# Redesigning a minibinder against a bacterial VRR-NUC domain-containing protein

Target sequence: MNEHSFVKSVHRVLPSSVYRWKIHDTYTGGVPDALYCGPKGLLFVEYKWVTLPKRSTTLVKFGISKLQLEWLDRFEMYGQHVMVAIGHSLGVLILVKGQWHSSFSSAKVIELSVSRKEFIDGIVSHTQG

Starting binder, 93 residues: SARRAELVGLFHLAVNLYSDVMDHAADNRAVRRQVGASIVALFRPFSPEERADVFAREARKSGDPEFERRAKELFPMLARYMARRDAGLPPDD

Predicted complex (target, then binder):
Amino acid sequence: MNEHSFVKSVHRVLPSSVYRWKIHDTYTGGVPDALYCGPKGLLFVEYKWVTLPKRSTTLVKFGISKLQLEWLDRFEMYGQHVMVAIGHSLGVLILVKGQWHSSFSSAKVIELSVSRKEFIDGIVSHTQG
Amino acid sequence: SARRAELVGLFHLAVNLYSDVMDHAADNRAVRRQVGASIVALFRPFSPEERADVFAREARKSGDPEFERRAKELFPMLARYMARRDAGLPPDD
Repeated sequence: MNEHSFVKSVHRVLPSSVYRWKIHDTYTGGVPDALYCGPKGLLFVEYKWVTLPKRSTTLVKFGISKLQLEWLDRFEMYGQHVMVAIGHSLGVLILVKGQWHSSFSSAKVIELSVSRKEFIDGIVSHTQG
Repeated sequence: SARRAELVGLFHLAVNLYSDVMDHAADNRAVRRQVGASIVALFRPFSPEERADVFAREARKSGDPEFERRAKELFPMLARYMARRDAGLPPDD
């Protein structure tokens, strides 16, 4: 599985009542990949896919560029609900409230991750209520 | 400058995203309003003067009537900025 297939798998399962858009960024680079919208609000999501290191103490590289970090901060500062969804073979790590600046070991990523279903339910809860 | 380049890029992103939303959520007025307001809020760090010059130039330069129409929907003041610029008048304060 890769980032594109991870995003596809999420969008296939989301209820039709949740509007979803892939953001096409031709000028700046680094803006979040997706926007979700429902009656209760909007949610911007940056998707990443990682292969977890075998060693539990190794820090995981998420591949979030400097430009992406700047946009995540900017979106959050302006009152938008924004997150990073780190998909991996054992689940999804959800980063919010500046956590995209933190470092996480392989063990910590596993410990803090939720299931893909729980992540999808979070999108629904945020946008539908 | 880096700040102006950021604003140019953000403007194009905003109009394109707004256009996609309008095309795919045409039957949901609440969603369209909510997305529009959220997109406009991204420009809060940029002064009205900064916005006026960049928006007018970039909307004209696109050469795409649909892009320009969507930009004017998203930013109601844009039509006024473009008209004043075409007439050789200074931007509003």

All the structures and binding outcomes described here come from computation, and none has been measured.

## Round 1: L17→A

L17, on the binder's first helix, rests against the target's strand residue L35, and alanine cuts it back to a methyl group. Predicted binding with L17→A worsens. The model no longer places the binder with confidence, so there are no new contacts to read. The likely cost is the nonpolar surface that leucine buried against the strand. The starting design remains the baseline.

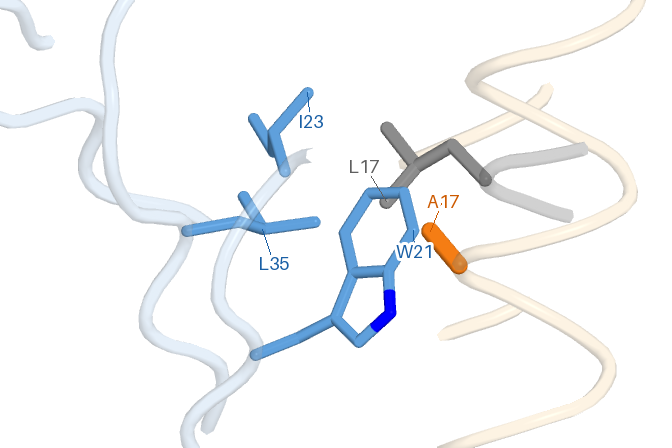
L17→A beside target W21, I23 and L35, with the old side chain in gray, the new one in orange and the target's residues in blue. These views use one predicted model apiece and draw its polar contacts as dashes; the description keeps to bonds found in a majority of the models.

## Round 2: H24→L + N28→L + R44→T

The binder's H24, on helix 1, grazes target Y19 and W21. Its loop residue N28 lies against Y19, and R44, on helix 2, brushes Y78. Given these three swaps, modelled binding to the target drops. The pose becomes too uncertain to interpret, and the loss cannot be assigned to any one change. None of them is kept.

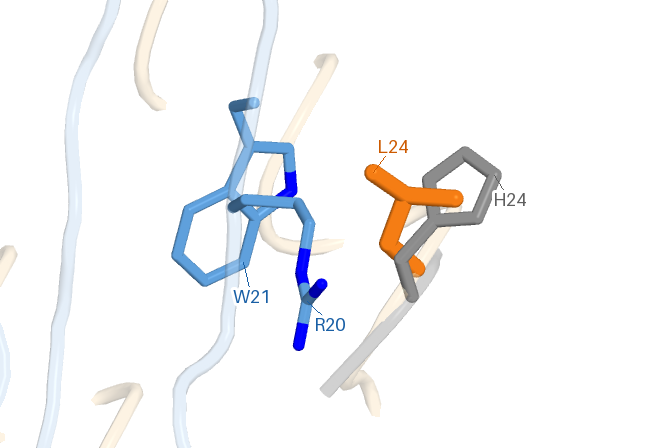
H24→L, shown with target R20 and W21.

## Round 3: L10→I + D20→A + P45→T

On binder helix 1, L10 contacts target W71 and D20 only skims W21, while P45, in the loop after helix 2, leans on Y78. Computed binding for this trio is essentially unaltered.

I10 makes only glancing contact with W71 and R74, and T45 has no steady partner. Meanwhile A20 settles against W21, and the binder's L13 picks up F75. Small gains and losses may be cancelling, and the baseline stays as it is.

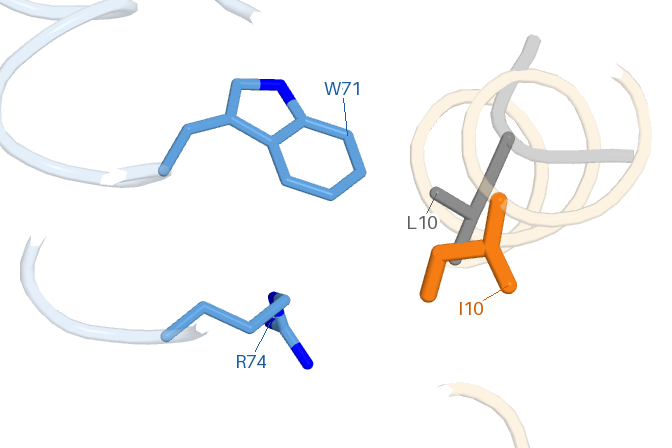
L10→I next to target W71 and R74.

## Round 4: D20→H + L42→F

The binder's D20 is still at the edge of target W21, and its L42, on helix 2, touches F75 on a target helix. With D20→H + L42→F, predicted binding improves greatly, and the pair becomes the baseline.

H20 lies against both Y19 and W21 and hydrogen-bonds to each. F42 keeps F75 and extends to Y78 and Q80. Binder E6 and L10 also engage Y78, although L17 loses L35. Both swaps make chemical sense: histidine offers a flat ring with polar nitrogens to two aromatics that can themselves hydrogen-bond, and phenylalanine spreads further over an aromatic patch than leucine can. Since they arrive together, I can't divide the credit.

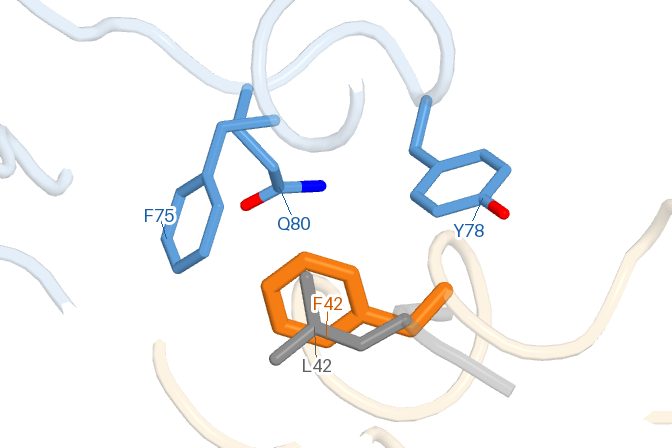
L42→F among target F75, Y78 and Q80.

## Round 5: A30→L

A30, on binder helix 2, just reaches the target's C37, G38 and P39, where a strand runs into a loop. A30→L is expected to leave binding about as it is.

Leucine lies over G38 and P39, and binder Q34 gains a hydrogen bond to the G38 backbone. This is probably an exposed rim, where a larger side chain can touch the target without burying much. Alanine stays.

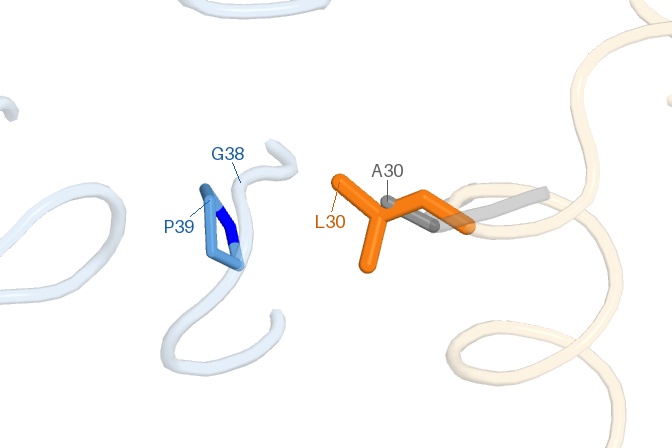
A30→L by target G38 and P39.

## Round 6: H20→N

The binder's H20 contacts target Y19 and W21 through both its ring surface and hydrogen bonds. Asparagine is polar too, but has no ring. Following H20→N, the binder is predicted to hold the target about as tightly as the baseline does.

N20 keeps the hydrogen bond to Y19 and still touches W21. The binder's N16 now meets W21 as well, and Q34 reaches target L42, which may make up for what the ring provided. The baseline keeps histidine.

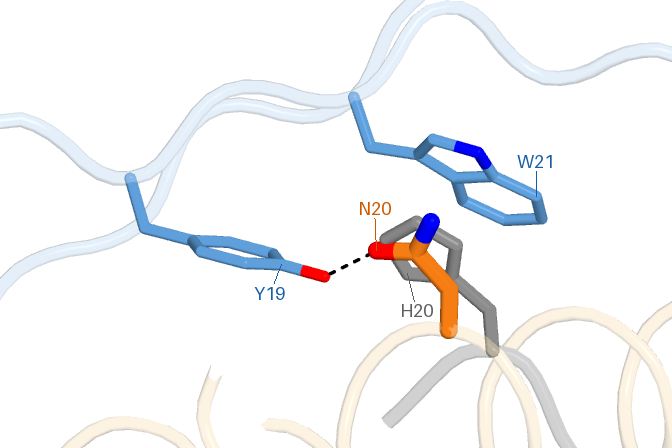
H20→N with target Y19 and W21.

## Round 7: V31→I + F42→I

Both positions are on binder helix 2, V31 against target Y19 and C37, and F42 against F75, Y78 and Q80. Modelled binding with V31→I + F42→I worsens sharply, and no reliable pose emerges.

An extra carbon at 31 could crowd the target's strands, and a β-branched side chain at 42 could fail to cover what the ring covered. Either or both may be responsible, and the pair is dropped.

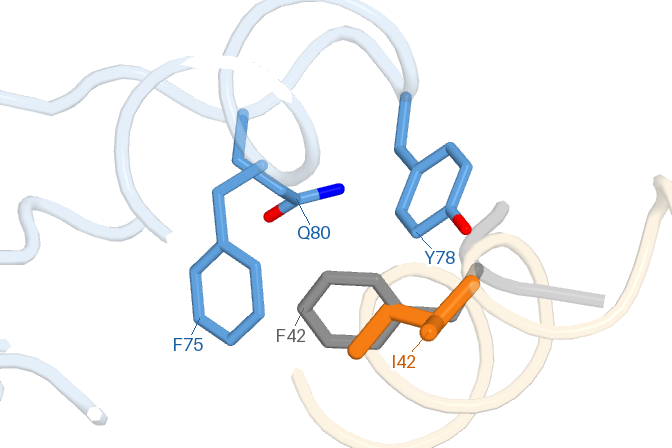
F42→I alongside target F75, Y78 and Q80.

## Round 8: N16→M

N16, on binder helix 1, hydrogen-bonds to the backbone of H24 in a target loop. Given N16→M, predicted binding to the target rises, and the swap joins the baseline.

Methionine gives up that bond and lies along I23 and D25. Target Y27 also changes partners, losing binder V8 and gaining F67. A hydrogen bond near solvent often earns little, because water can supply an equivalent, so a flexible nonpolar chain covering I23 is plausibly the better trade.

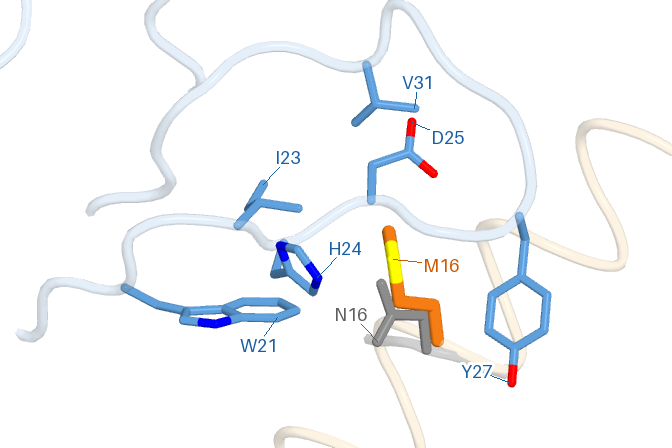
N16→M amid target W21, I23, H24, D25, Y27 and V31.

## Round 9: V35→M

The binder's V35, on helix 2, sits against the target's strand residue L42. Computed binding for V35→M is much weaker.

Methionine contacts target L35 in place of L42, and elsewhere binder H12 picks up T28. My reading is that compact valine fits the space between helix and strands, while the longer chain has to find room somewhere else. Being hydrophobic is apparently not enough here, and valine is retained.

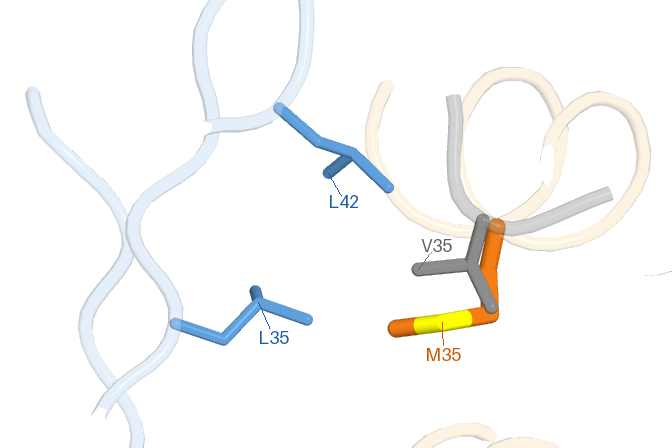
V35→M near target L35 and L42.

## Round 10: A41→K

A41, on binder helix 2, is in marginal contact with target Y78 and Q80. With A41→K, predicted binding weakens severely, and the baseline is unchanged.

Lysine itself only brushes Y78, G79 and Q80, but the whole binder shifts. The hydrogen bond from binder E6 to Y78 goes, as do the contacts of H12 with Y27 and M16 with I23. Instead M16 meets Y27, L17 meets F75 and V21 meets W21. The loss may come from this rearrangement, though lysine's own contacts don't show why it happens.

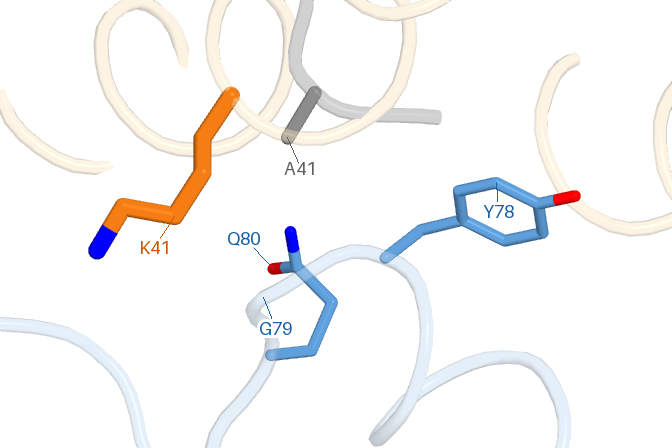
A41→K close to target Y78, G79 and Q80.

## Round 11: L17→I

In the current baseline, binder L17 rests on target W21. Isoleucine has the same atoms but branches closer to the backbone. L17→I is expected to weaken binding greatly.

I17 actually touches more residues, adding F44 and F75 to W21, and the backbone of binder S38 gains a hydrogen bond to Q80, while F67 loses Y27. These contacts don't account for so large a drop. Taken with the alanine result, it suggests that this site needs leucine's shape as well as its bulk. L17 stays.

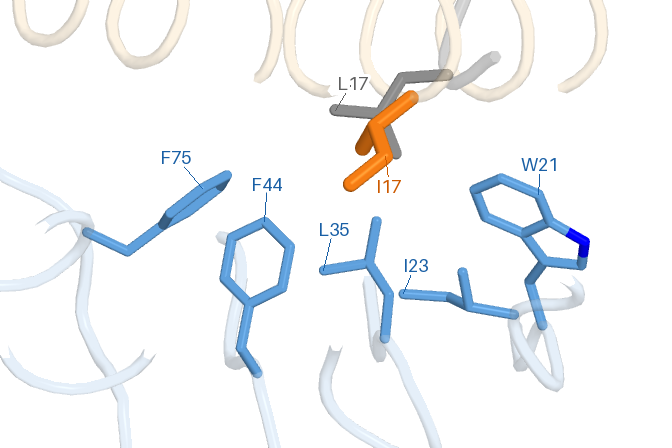
L17→I surrounded by target W21, I23, L35, F44 and F75.

## Round 12: S38→T

S38, on binder helix 2, hydrogen-bonds to Q80 in a target loop. Threonine keeps the hydroxyl and adds a methyl group. Following S38→T, the binder is predicted to hold the target less tightly.

The hydrogen bond survives, T38 now presses against F44 and Q80, and binder Q34 gains target L42. No lost contact explains the result, but the methyl may be crowding a spot sized for serine. The swap is not kept.

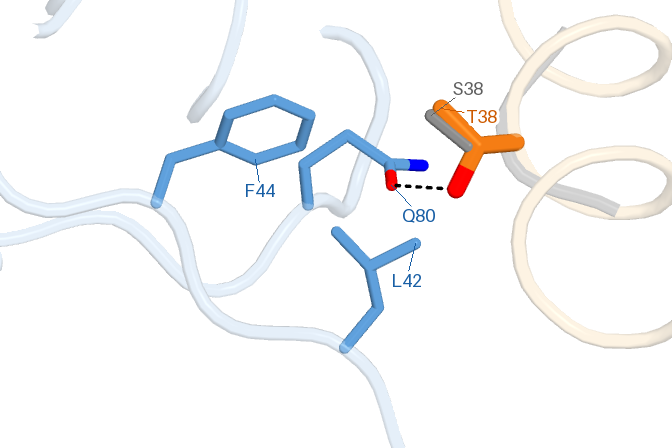
S38→T with target L42, F44 and Q80.

## Round 13: V31→T

The binder's V31 lies against Y19 and C37 on the target's strands. Threonine has nearly the same shape, with a hydroxyl replacing one methyl. Predicted binding with V31→T worsens dramatically.

T31 touches the same two residues, and binder H12 adds T28. With the geometry so similar, polarity is the natural suspect: the hydroxyl probably sheds water without finding a hydrogen-bond partner on the target. Valine remains in the baseline.

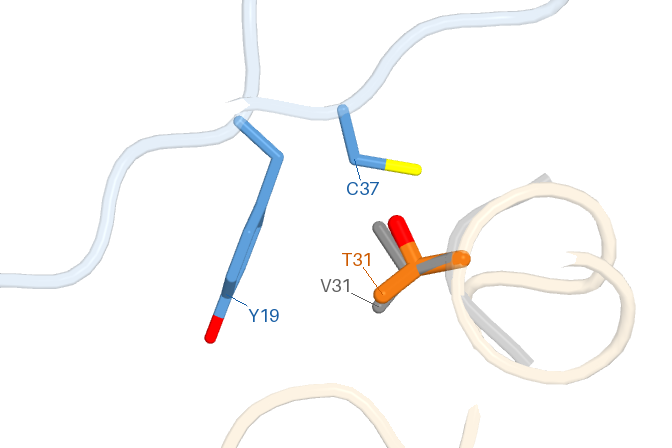
V31→T against target Y19 and C37.

## Round 14: L10→V + D64→E

Binder L10 spans W71 and Y78 on the target helix, and D64, in a binder loop, skims target Y27. Given L10→V + D64→E, modelled binding to the target stays roughly level.

The shorter V10 keeps only Y78, while the longer E64 reaches Y27 with a hydrogen bond. Binder Q34 loses its bond to the P39 backbone and takes over target L42 from V35. Position 10 seems fairly tolerant, although in both tests another swap could have masked a cost. Neither change is carried forward.

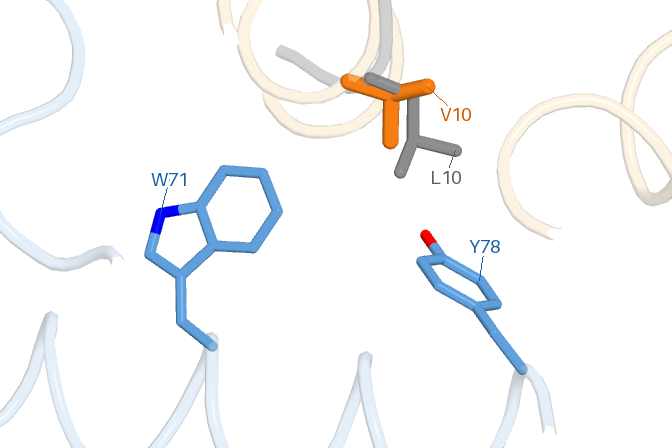
L10→V beside target W71 and Y78.

## Round 15: H20→F

Binder H20 sits against target Y19 and W21, hydrogen-bonded to both. Phenylalanine offers a ring without the nitrogens. Computed binding for H20→F is far weaker.

F20 touches W21 alone and makes neither hydrogen bond. The losses spread along the binder, with L13 leaving W71, M16 leaving I23 and Q34 leaving C37. Since asparagine was tolerated earlier, a polar group able to bond to Y19 appears to matter more than aromaticity, though phenylalanine's bulk may also hurt. Histidine stays.

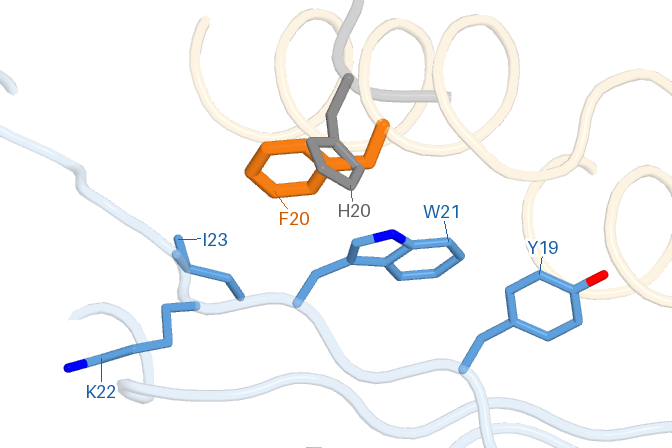
H20→F near target Y19, W21, K22 and I23.

## Round 16: A30→I

The binder's A30 again has only fleeting contact with target C37, G38 and P39. With A30→I, predicted binding holds about steady.

Isoleucine covers G38 and P39 much as leucine did. Binder Q34 gains the G38 backbone hydrogen bond and a contact with target L42, and H12 touches T28. Two larger hydrophobes have now added contacts here to no clear effect, which supports the idea of a permissive rim. The baseline keeps alanine.

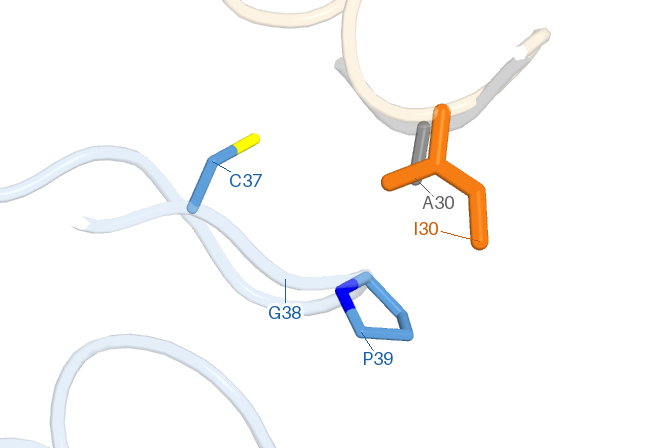
A30→I by target C37, G38 and P39.

## Round 17: H20→N

This repeats the swap from round 6, removing the binder histidine that bridges target Y19 and W21, but the baseline now carries M16. Here H20→N is expected to weaken binding, and it is not adopted.

As before, N20 hydrogen-bonds to Y19 and touches W21. Binder L17 gains F44, and P45 loses Y78. In round 6, N16 stepped in against W21, and that asparagine is now gone, which could explain the difference. The explanation is tentative, but a swap that looks neutral in one background need not be so in another.

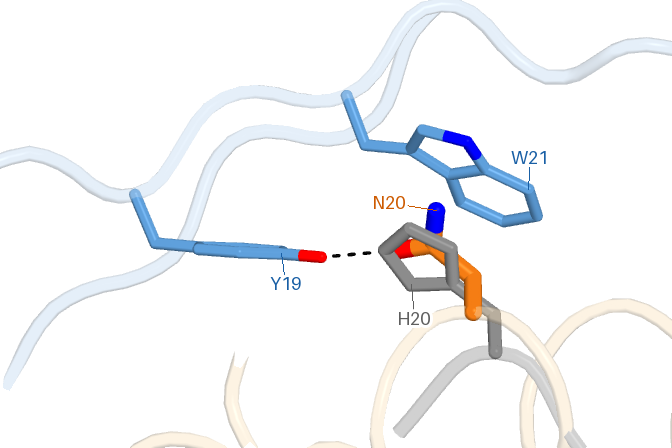
H20→N shown with target Y19 and W21.

## Round 18: L13→A

L13, on binder helix 1, touches the target's loop residue V31 and its helix residues W71 and F75. Following L13→A, the binder is predicted to hold the target far less tightly.

Alanine reaches only W71. Binder L10 and L17 both take up contact with F75, and L17 also meets I23, but M16 loses I23 and D25, and E6 loses its hydrogen bond to Y78. Leucine probably fills a hydrophobic hollow between loop and helix, and its neighbours cannot stand in without disturbing the fit. L13 is retained.

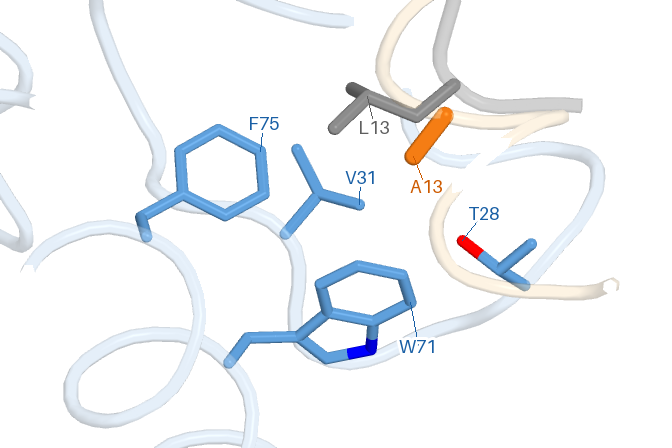
L13→A among target T28, V31, W71 and F75.

## Round 19: G9→S + A41→K + R85→E

G9, on binder helix 1, lightly touches target T28 and W71. A41 skims Y78 and Q80, and R85, on helix 4, has no steady target contact. Predicted binding with G9→S + A41→K + R85→E improves, and all three enter the baseline.

S9 lies against W71, which binder L10 releases. K41 again only brushes Y78, G79 and Q80, and E85 has no steady partner. Elsewhere on the binder, M16 gains W21, F46 gains Y78, and the S38 backbone hydrogen-bonds to Q80.

Serine may fill a small gap and steady the helix better than glycine, but no variant tests it alone. A41→K by itself was strongly unfavorable on this same baseline, so the gain belongs to the combination, and the contacts don't explain why lysine is now tolerated.

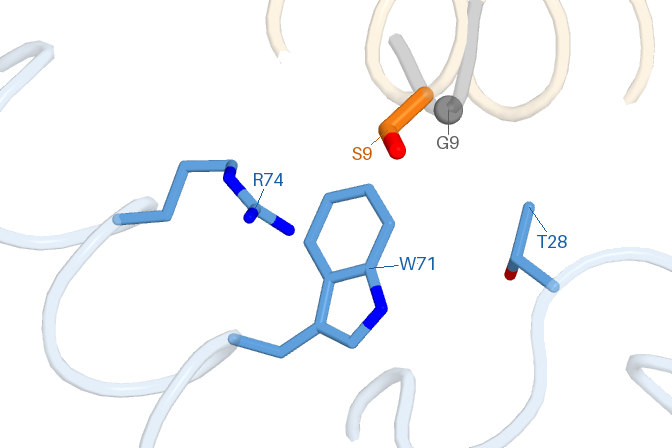
G9→S with target T28, W71 and R74.

## The resulting design

The best design overall carries G9→S + N16→M + D20→H + A41→K + L42→F + R85→E. It is predicted to bind far better than the starting binder, and its interface is modelled with confidence.

Final sequence: SARRAELVSLFHLAVMLYSHVMDHAADNRAVRRQVGASIVKFFRPFSPEERADVFAREARKSGDPEFERRAKELFPMLARYMAREDAGLPPDD

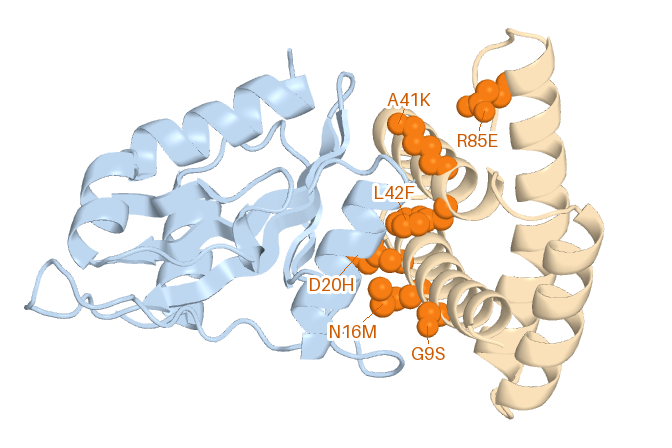
The whole final complex, with the target in pale blue, the binder in pale orange and the side chains that differ from the start as orange spheres.

## What this target wants from a binder

The predictions favor a closely fitted, mostly nonpolar face built from the binder's first two helices. On helix 1, they favor leucine at 13 to bridge target V31, W71 and F75, methionine at 16 along W21, I23 and D25, and leucine at 17 against W21 and F44. Position 20 calls for a side chain that can hydrogen-bond, with histidine preferred for engaging both Y19 and W21.

On helix 2, the predictions favor compact valines at 31, against target Y19 and C37, and at 35, against target L42, along with serine at 38 to bond to Q80. Phenylalanine at 42 covers F75, Y78 and Q80, though it was only ever changed alongside another swap. The same caution applies to serine at 9, and the salt bridge from binder E6 to R74 was never tested. Position 30 accepts larger hydrophobes without predicted benefit, and position 10 looks forgiving.

The models argue against trimming the binder's leucines at 13 and 17, introducing β-branching at 17 or 38, putting a hydroxyl at 31, lengthening 35 to methionine, placing phenylalanine at 20, or adding lysine at 41 on its own. Several of these swaps add contacts and still lower predicted binding, so the shape and polarity of each side chain are a better guide here than how many target residues it touches.